# Mutating a nanobody against a DUF1828 domain-containing protein

The target is a DUF1828 domain-containing protein from Companilactobacillus.

Target sequence: MDTVEMRKAYFEWLRENEKYTELSTNSIRIETPFLDNSLEHIVLYVTNDNPKIIITDNGRTLDNLETHGFTFKIGSPRYILLHSILKMFDLDIFDGEVHIECMEEDFPFAKQKILQGLIRINDLTFLNDVD

Starting nanobody, numbered sequentially rather than by an antibody scheme: QVQLQESGGGLVQAGGSLRLSCAASGTDISYNIMGWYRQAPGKERELVAGITINRRTYYADSVKSRFTISRDNAKNTVYLQMNSLKPEDTAVYYCAAKPITSYTFSYWGQGTQVTVSS

Co-folded model of the target and the binder:
Amino acid sequence: MDTVEMRKAYFEWLRENEKYTELSTNSIRIETPFLDNSLEHIVLYVTNDNPKIIITDNGRTLDNLETHGFTFKIGSPRYILLHSILKMFDLDIFDGEVHIECMEEDFPFAKQKILQGLIRINDLTFLNDVD
Amino acid sequence: QVQLQESGGGLVQAGGSLRLSCAASGTDISYNIMGWYRQAPGKERELVAGITINRRTYYADSVKSRFTISRDNAKNTVYLQMNSLKPEDTAVYYCAAKPITSYTFSYWGQGTQVTVSS
């Protein structure tokens, strides 16, 4: 087992399976190889909000959960865990969109935070509340 | 029962400062986006400032750089520091709370009058 070859293979796979598409001069779409609870690829959107950037899921995560009947009643276990996930990964919700703001140089850390947060939010479907 | 109680309003000369406070009970504001709205006579209520659970802030253009929103989750209280006040800032100011999954502000205070004389 060769650590150099294993690291190289994974990064080459990431490069081939993660697609950055410029939507405009101030907007990028990132198609990631990470999966949501519907086994669809998680897509991120990066916009310039001078002097910072915003990374968001464009509302897809919460919309998918709500469309499949998973609600966030105030005080419910799912609501409390959502709040904990948002605090843990420095995420906020605005108009149903999960997002993080950062300076451009912090993009790699911010991207990792929102990806982990979105995966954890998707796992809230494991808390069945009969809706 | 959720209650939001504003204080700190009053009469002030143009160029002066006021600090509004909003004490919450029956809810933990750390689970809420907090905001200040204002309504002048004959006008619609407008969002003046907002602060998220992670302390990201929003300001209306008319108050940007003059007003500062902050939150103290340990005291369950949100503040609005208003500097360089102008007569057009005269309004009733309302504290509001939006649970993290709500699209709208669900809880409202009774309001506090701010009057800026020229």
């Amino acid at each position: 087992m060769d650590t150099v070859e294993m690291r190289k293979a994974y990064f080459e796979w990431l490069r081939e399976n993660e697609k950055y598409t410029e939507l405009s001069t101030n907007s990028i779409r990132i198609e990631t190889p990470f999966l949501d609870n519907s086994l669809e690829h998680i897509v991120l959107y990066v916009t310039n909000d001078n002097p910072k950037i915003i990374i968001t899921d464009n509302g897809r995560t919460l919309d998918n959960l709500e469309t499949h009947g998973f609600t966030f009643k105030i005080g419910s276990p799912r609501y409390i865990l959502l709040h904990s996930i948002l605090k843990m990964f420095d995420l906020d919700i605005f108009d149903g969109e999960v997002h993080i703001e950062c300076m451009e140089e912090d993009f790699p850390f911010a991207k990792q935070k929102i990806l982990q947060g979105l995966i954890r939010i998707n796992d809230l479907t494991f808390l069945n509340d009969v809706d | 029962q959720v209650q939001l109680q504003e204080s700190g309003g009053g009469l002030v000369q143009a160029g002066g400062s006021l600090r509004l406070s909003c004490a919450a009970s029956g809810t933990d504001i750390s689970y809420n986006i907090m905001g200040w709205y204002r309504q002048a006579p004959g006008k619609e209520r407008e969002l003046v400032a907002g602060i998220t659970i992670n302390r990201r802030t929003y300001y209306a253009d008319s108050v940007k750089s003059r007003f500062t929103i902050s939150r103290d989750n340990a005291k369950n209280t949100v503040y609005l520091q208003m500097n360089s006040l102008k007569p057009e800032d005269t309004a009733v100011y309302y504290c509001a709370a939006k649970p993290i999954t709500s699209y709208t502000f669900s809880y409202w205070g009774q309001g506090t009058q701010v009057t800026v004389s020229s």

All structures and binding outcomes here are computed, not measured.

## 1. R56Y

Would R56Y be a predicted gain or loss for binding to the target?

A loss. Arg56, in the binder's CDR2, forms salt bridges with the target's Asp90 and Asp92, hydrogen-bonds to the Asp90 backbone and rests against Glu101. The mutant has no reliable modelled position, probably because a neutral ring cannot replace a positive charge on this acidic patch. The starting sequence remains the working design.

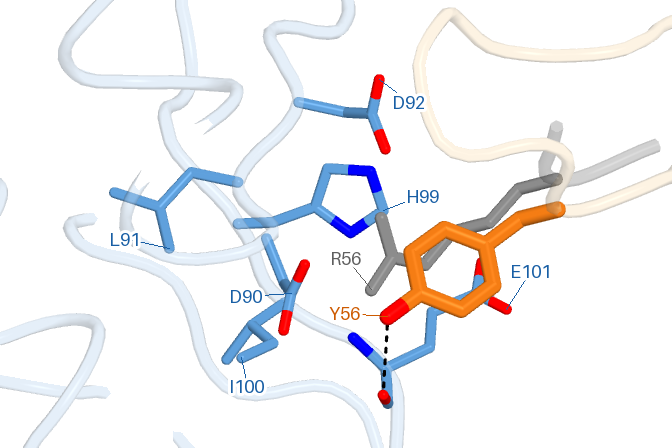
R56Y near the target's Asp90, Asp92 and Glu101, with the old side chain gray, the new one orange and target residues blue. Throughout, dashed lines are the polar contacts of just the one model drawn; some don't hold up in repeat predictions, and the text doesn't count them.

## 2. Y58R

Is the Y58R mutant predicted to improve on the working design?

Yes, an improvement. Tyr58 in CDR2 makes no consistent contact, whereas arginine forms salt bridges with the target's Asp49 and Glu101. A long, positive side chain seems to suit this acidic surface. Y58R joins the working design.

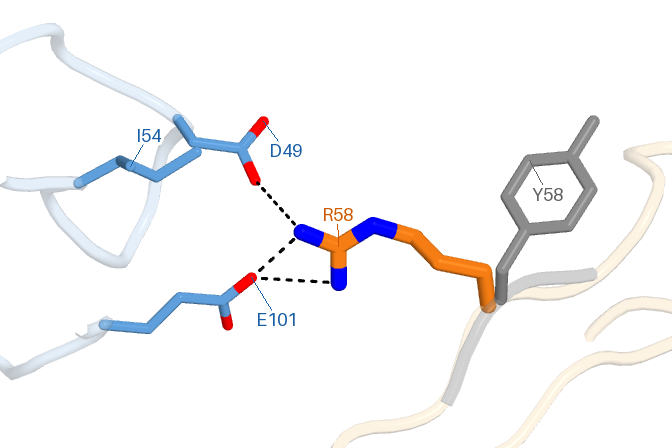
Y58R with the target's Asp49, Ile54 and Glu101.

## 3. S30N and I53V

What is the expected affinity change for S30N with I53V?

A large decrease. The backbone of Ser30 in CDR1 hydrogen-bonds to the target's His83. Ile53 in CDR2 lies against the target's Leu86 and Lys87, on the same helix, and bonds to Lys87 through its backbone. The mutant cannot be placed with confidence. The shorter valine may loosen the packing, but this pair alone cannot show which mutation is responsible.

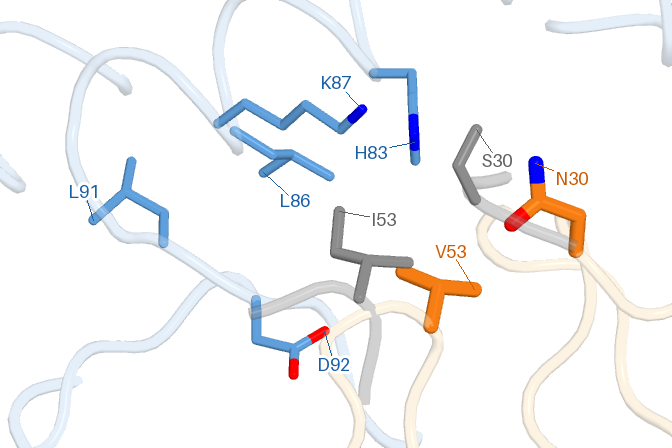
S30N and I53V with the target's His83, Leu86 and Lys87.

## 4. R58L

What does R58L do to predicted binding?

It impairs binding. Leucine gives up Arg58's salt bridges to the target's Asp49 and Glu101 and finds no lasting contact. The binder's Asn54 also loses hydrogen bonds to the target's Lys87 and Asp92. With both tyrosine and leucine trailing arginine, charge is the likely advantage here, and Arg58 stays.

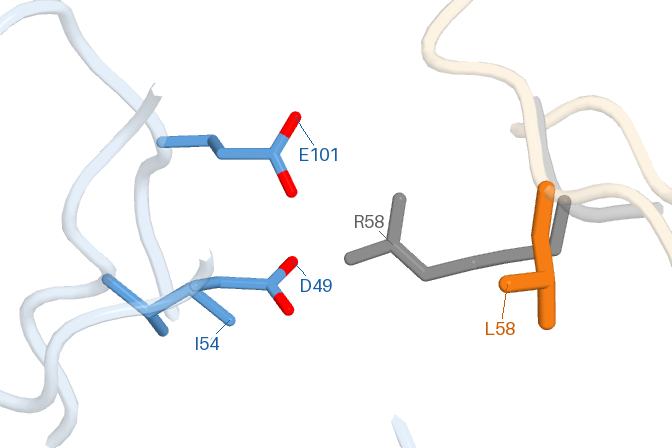
R58L with the target's Asp49, Ile54 and Glu101.

## 5. Y31W

Would Y31W be a gain or a loss for modelled binding?

A large loss. Tyr31 in CDR1 nestles against Tyr79, Ile80 and His83 on the target's helix. Tryptophan is also aromatic, yet yields no dependable complex, which suggests that its larger ring system fits this spot poorly.

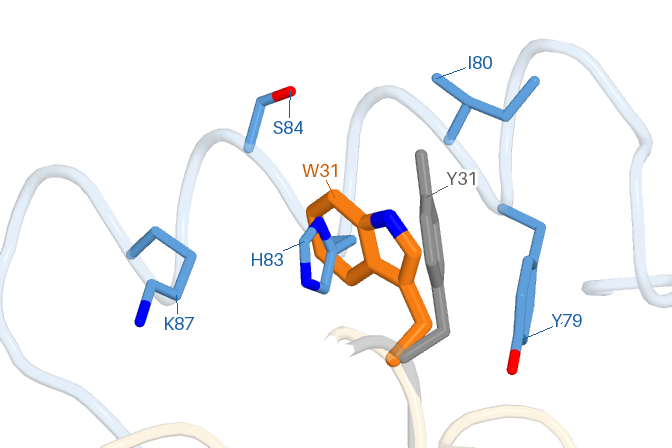
Y31W laid onto the working design's pose, with the target's Tyr79, Ile80 and His83.

## 6. Y31D

Is Y31D predicted to be an improvement?

No, a large step backward. The mutant finds no clear position on the target. Aspartate is short and charged, so it probably cannot cover the surface that the binder's Tyr31 covers on the target's Tyr79, Ile80 and His83.

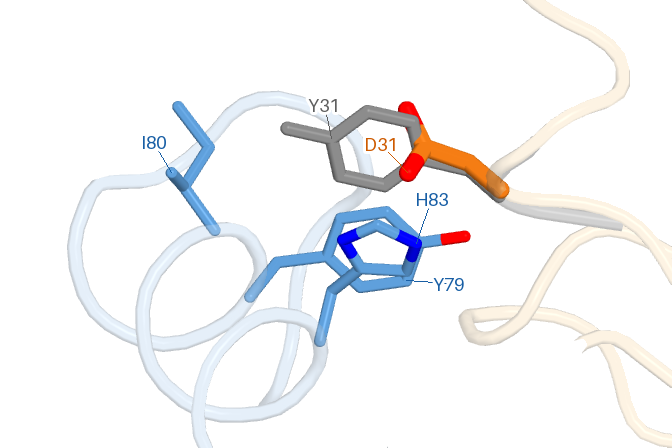
Y31D laid onto the working design's pose, with the target's Tyr79, Ile80 and His83.

## 7. I100V and Y103F

What affinity change is expected from I100V with Y103F?

A large decrease. In CDR3, Ile100 fits against the target's Tyr79, Leu82 and His83, while Tyr103 meets the target's loop at Asp95 and Gly96. Removing just a methyl group and a hydroxyl leaves the binding mode uncertain, and either removal could be the cause.

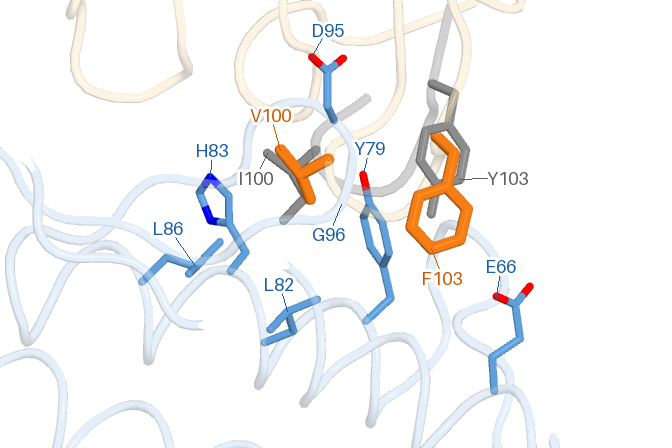
I100V and Y103F with the target's Tyr79, Leu82, His83, Asp95 and Gly96.

## 8. S30E and Y31F

What do S30E and Y31F together do to computed binding?

They leave it about unchanged. Glu30 keeps the backbone hydrogen bond to the target's His83 and also leans on that residue. Phe31 retains the contacts with the target's Tyr79, Ile80 and His83, adding a backbone hydrogen bond to Tyr79. Tyr31's ring thus appears to matter more than its hydroxyl. Neither mutation is kept.

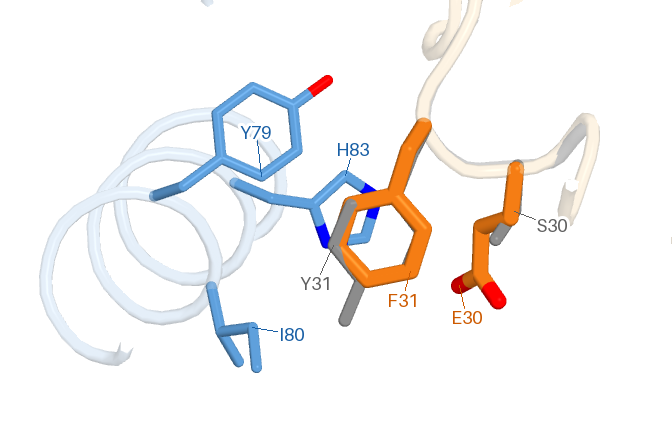
S30E and Y31F with the target's Tyr79, Ile80 and His83.

## 9. S30N

Would S30N alone be a predicted gain or loss?

Neither one. Asn30 preserves the backbone bond to the target's His83. The binder's Asn54 loses its bond to the target's Lys87, and Arg58 its bridge to the target's Asp49, at no evident cost. This points to I53V, alone or in combination, as the trouble in mutant 3. The working design keeps Ser30.

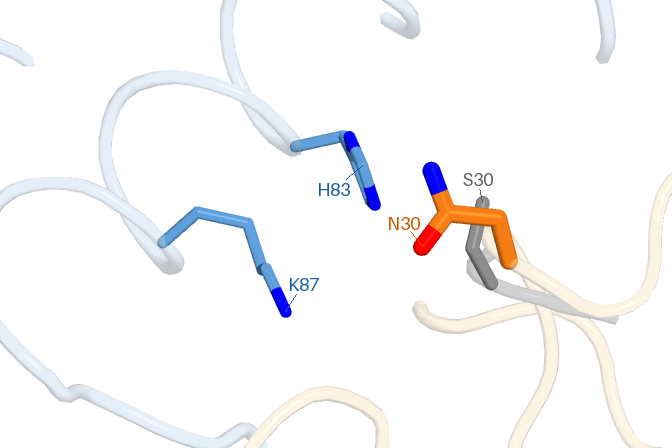
S30N with the target's His83 and Lys87.

## 10. S30I

Is the S30I mutant expected to improve on the working design?

No, a large step backward. No convincing complex emerges, which the contacts do not explain, since Ser30 bonds to the target's His83 through its backbone. The polar asparagine and glutamate are tolerated, so perhaps the hydrophobic, beta-branched isoleucine disturbs the shape of CDR1.

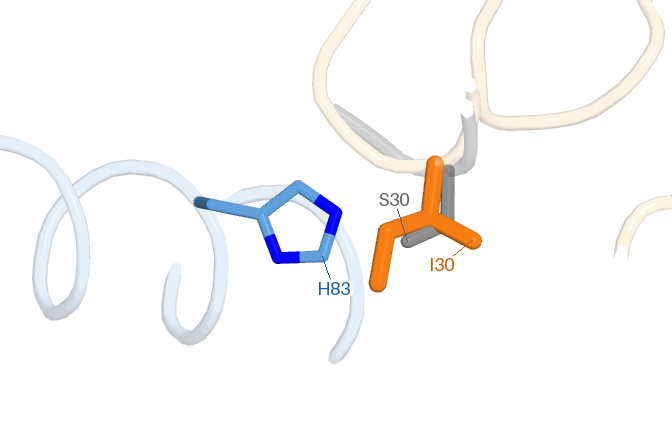
S30I with the target's His83.

## 11. T52S

What is the expected affinity change for T52S?

A large decrease. Thr52 in CDR2 hydrogen-bonds to the target's Asp92 and sits against both Asp92 and Phe94. Serine keeps the hydroxyl, yet the mutant's placement is unreliable. Threonine's methyl group probably supplies packing and helps orient the hydrogen bond.

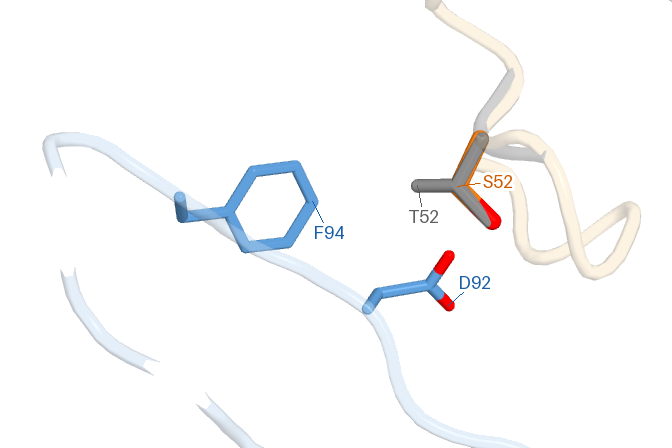
T52S laid onto the working design's pose, with the target's Asp92 and Phe94.

## 12. N54F

What is N54F predicted to do to binding?

It impairs binding severely. Asn54 in CDR2 hydrogen-bonds to the target's Lys87 and the backbones of Leu86 and Leu91, touches Asp90, and bonds to Asp92 through its own backbone. The mutant has no well-defined binding mode, plausibly because a bulky phenyl ring cannot make the side-chain bonds where the target's helix gives way to a loop.

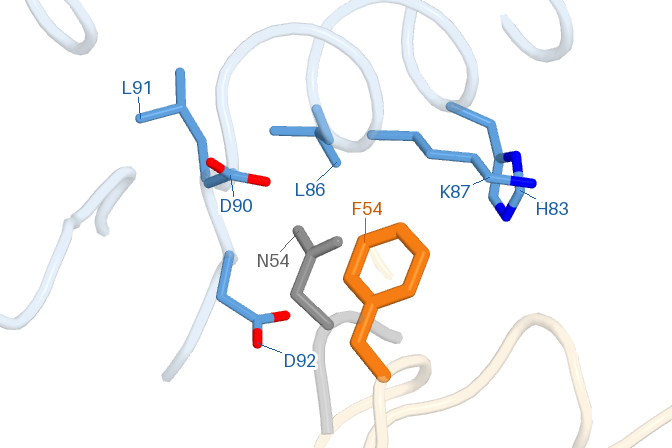
N54F with the target's Leu86, Lys87, Asp90, Leu91 and Asp92.

## 13. Y31S and R56Y

Would Y31S with R56Y be a gain or a loss for predicted binding?

A large loss. The binder gives up both the ring facing the target's Tyr79, Ile80 and His83 and the charge paired with its Asp90 and Asp92, and no trustworthy pose remains. R56Y is already harmful alone in the starting design, so the share due to Y31S is unclear.

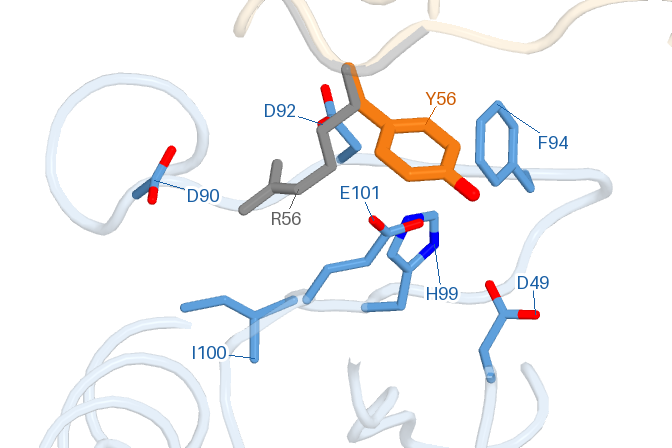
R56Y, with the mutant laid onto the working design's pose, near the target's Asp90, Asp92 and Glu101.

## 14. T52H and I100V

Is T52H with I100V predicted to be an improvement?

No, a large step backward. The modelled complex is again uncertain. Histidine may be too big for Thr52's place beside the target's Asp92 and Phe94, and valine may fall short of the target's Tyr79, Leu82 and His83. Both mutants containing I100V fare badly, but neither isolates it.

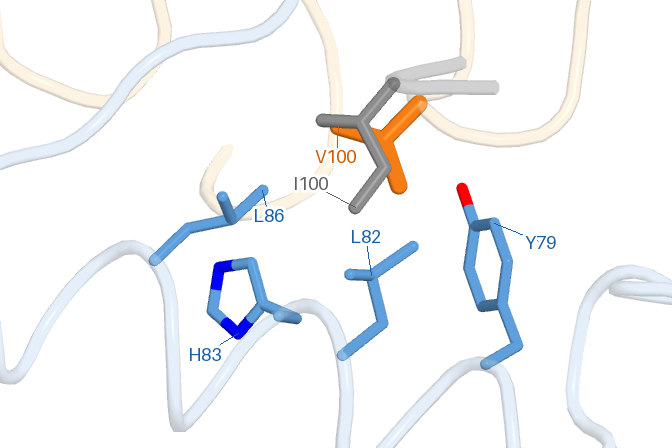
I100V, with the mutant laid onto the working design's pose, near the target's Tyr79, Leu82, His83 and Leu86.

## 15. P99A

What affinity change is expected for P99A?

A large increase. Pro99 in CDR3 touches the target's Ile74, while alanine reaches both Ile74 and Tyr79. Contacts shift elsewhere too: the binder's Ile53 now meets the target's His83, and its Asn54 and Arg56 press against the target's Asp92. In exchange, the target's Ile80 and Asp90 lose contact with the binder's Tyr31 and Asn54, respectively, and Ile53 drops its backbone bond to the target's Lys87.

Proline restricts the backbone, so removing it may let CDR3 relax and the whole binder settle more favorably. P99A joins the working design.

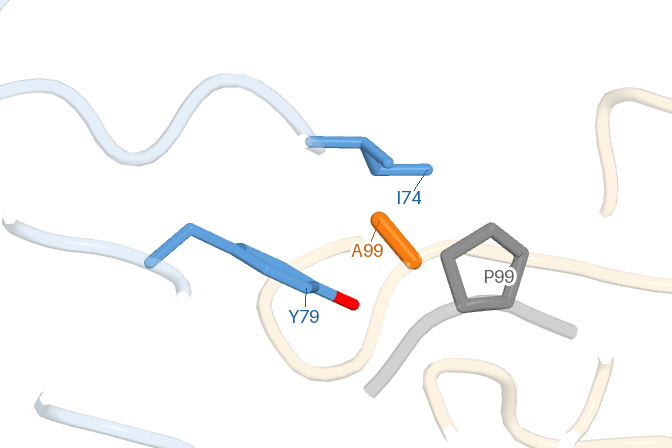
P99A with the target's Ile74 and Tyr79.

## 16. Y103L

What does Y103L do to modelled binding?

It leaves binding about the same. Leucine keeps Tyr103's contact with the target's Asp95, though not with Gly96. Neither ring nor hydroxyl seems essential here, which adds to the suspicion of I100V in mutant 7, although that mutant lacks P99A. Tyr103 stays.

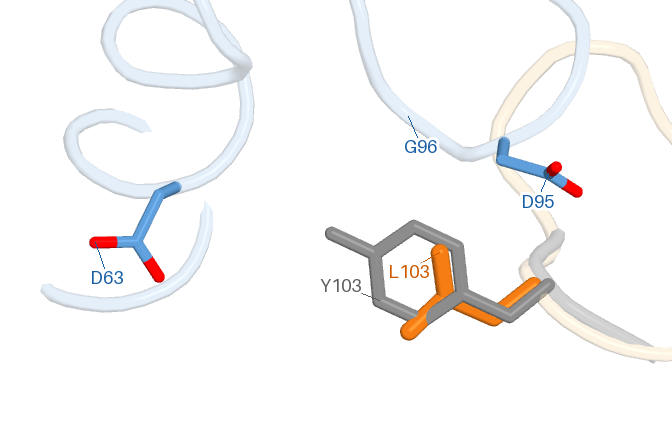
Y103L with the target's Asp63, Asp95 and Gly96.

## 17. N32L and R55V

Would N32L with R55V be a predicted gain or loss?

A gain. In CDR1, Asn32 only grazes the target's Ile74, and leucine brushes both Ile74 and Tyr79. In CDR2, Arg55 holds a positive charge close to the target's Lys87, whereas valine is neutral and lightly meets the target's Asp92. The binder's Tyr107 also gains contact with the target's Ile74. Relief of repulsion and a better hydrophobic match may each help, but their effects cannot be separated. Both mutations are kept.

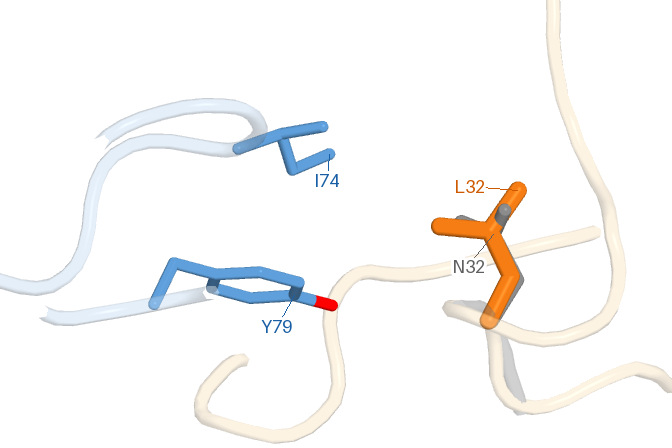
N32L with the target's Ile74 and Tyr79.

## Which design comes out best?

The best design carries N32L, R55V, Y58R and P99A. It has a confidently modelled interface and is predicted to bind far better than the start.

Final sequence: QVQLQESGGGLVQAGGSLRLSCAASGTDISYLIMGWYRQAPGKERELVAGITINVRTRYADSVKSRFTISRDNAKNTVYLQMNSLKPEDTAVYYCAAKAITSYTFSYWGQGTQVTVSS

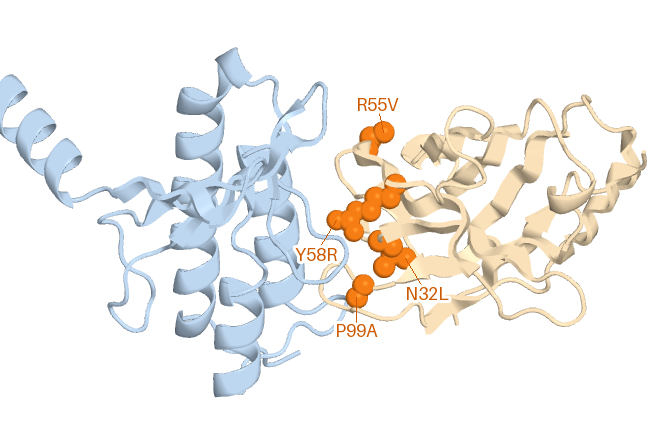
The whole final complex, with the target pale blue, the binder pale orange and the side chains that differ from the start as orange spheres.

## What does this target want from a binder?

Along the target's helix from Tyr79 to Lys87, the predictions favor closely fitted hydrophobic side chains: tyrosine or phenylalanine at binder position 31, and probably isoleucine at 53 and 100. Beside the target's Ile74, they strongly prefer alanine to proline at binder position 99.

On the target's acidic surface around Asp90 and Asp92, they favor hydrogen bonds from the binder's Thr52 and Asn54 and positive charge from Arg56 and Arg58. Arg58's partners can change: in the final model it lies against the target's Phe94 and, like the binder's Lys98, forms a salt bridge with the target's Asp95. Positive charge is not favored everywhere, as replacing Arg55 near the target's Lys87 with valine helps when paired with N32L.

Binder position 30 tolerates the polar residues tried, and 103 tolerates leucine. The predictions argue against isoleucine at 30, tryptophan or aspartate at 31, serine at 52, phenylalanine at 54, and giving up the arginine at 56 or 58.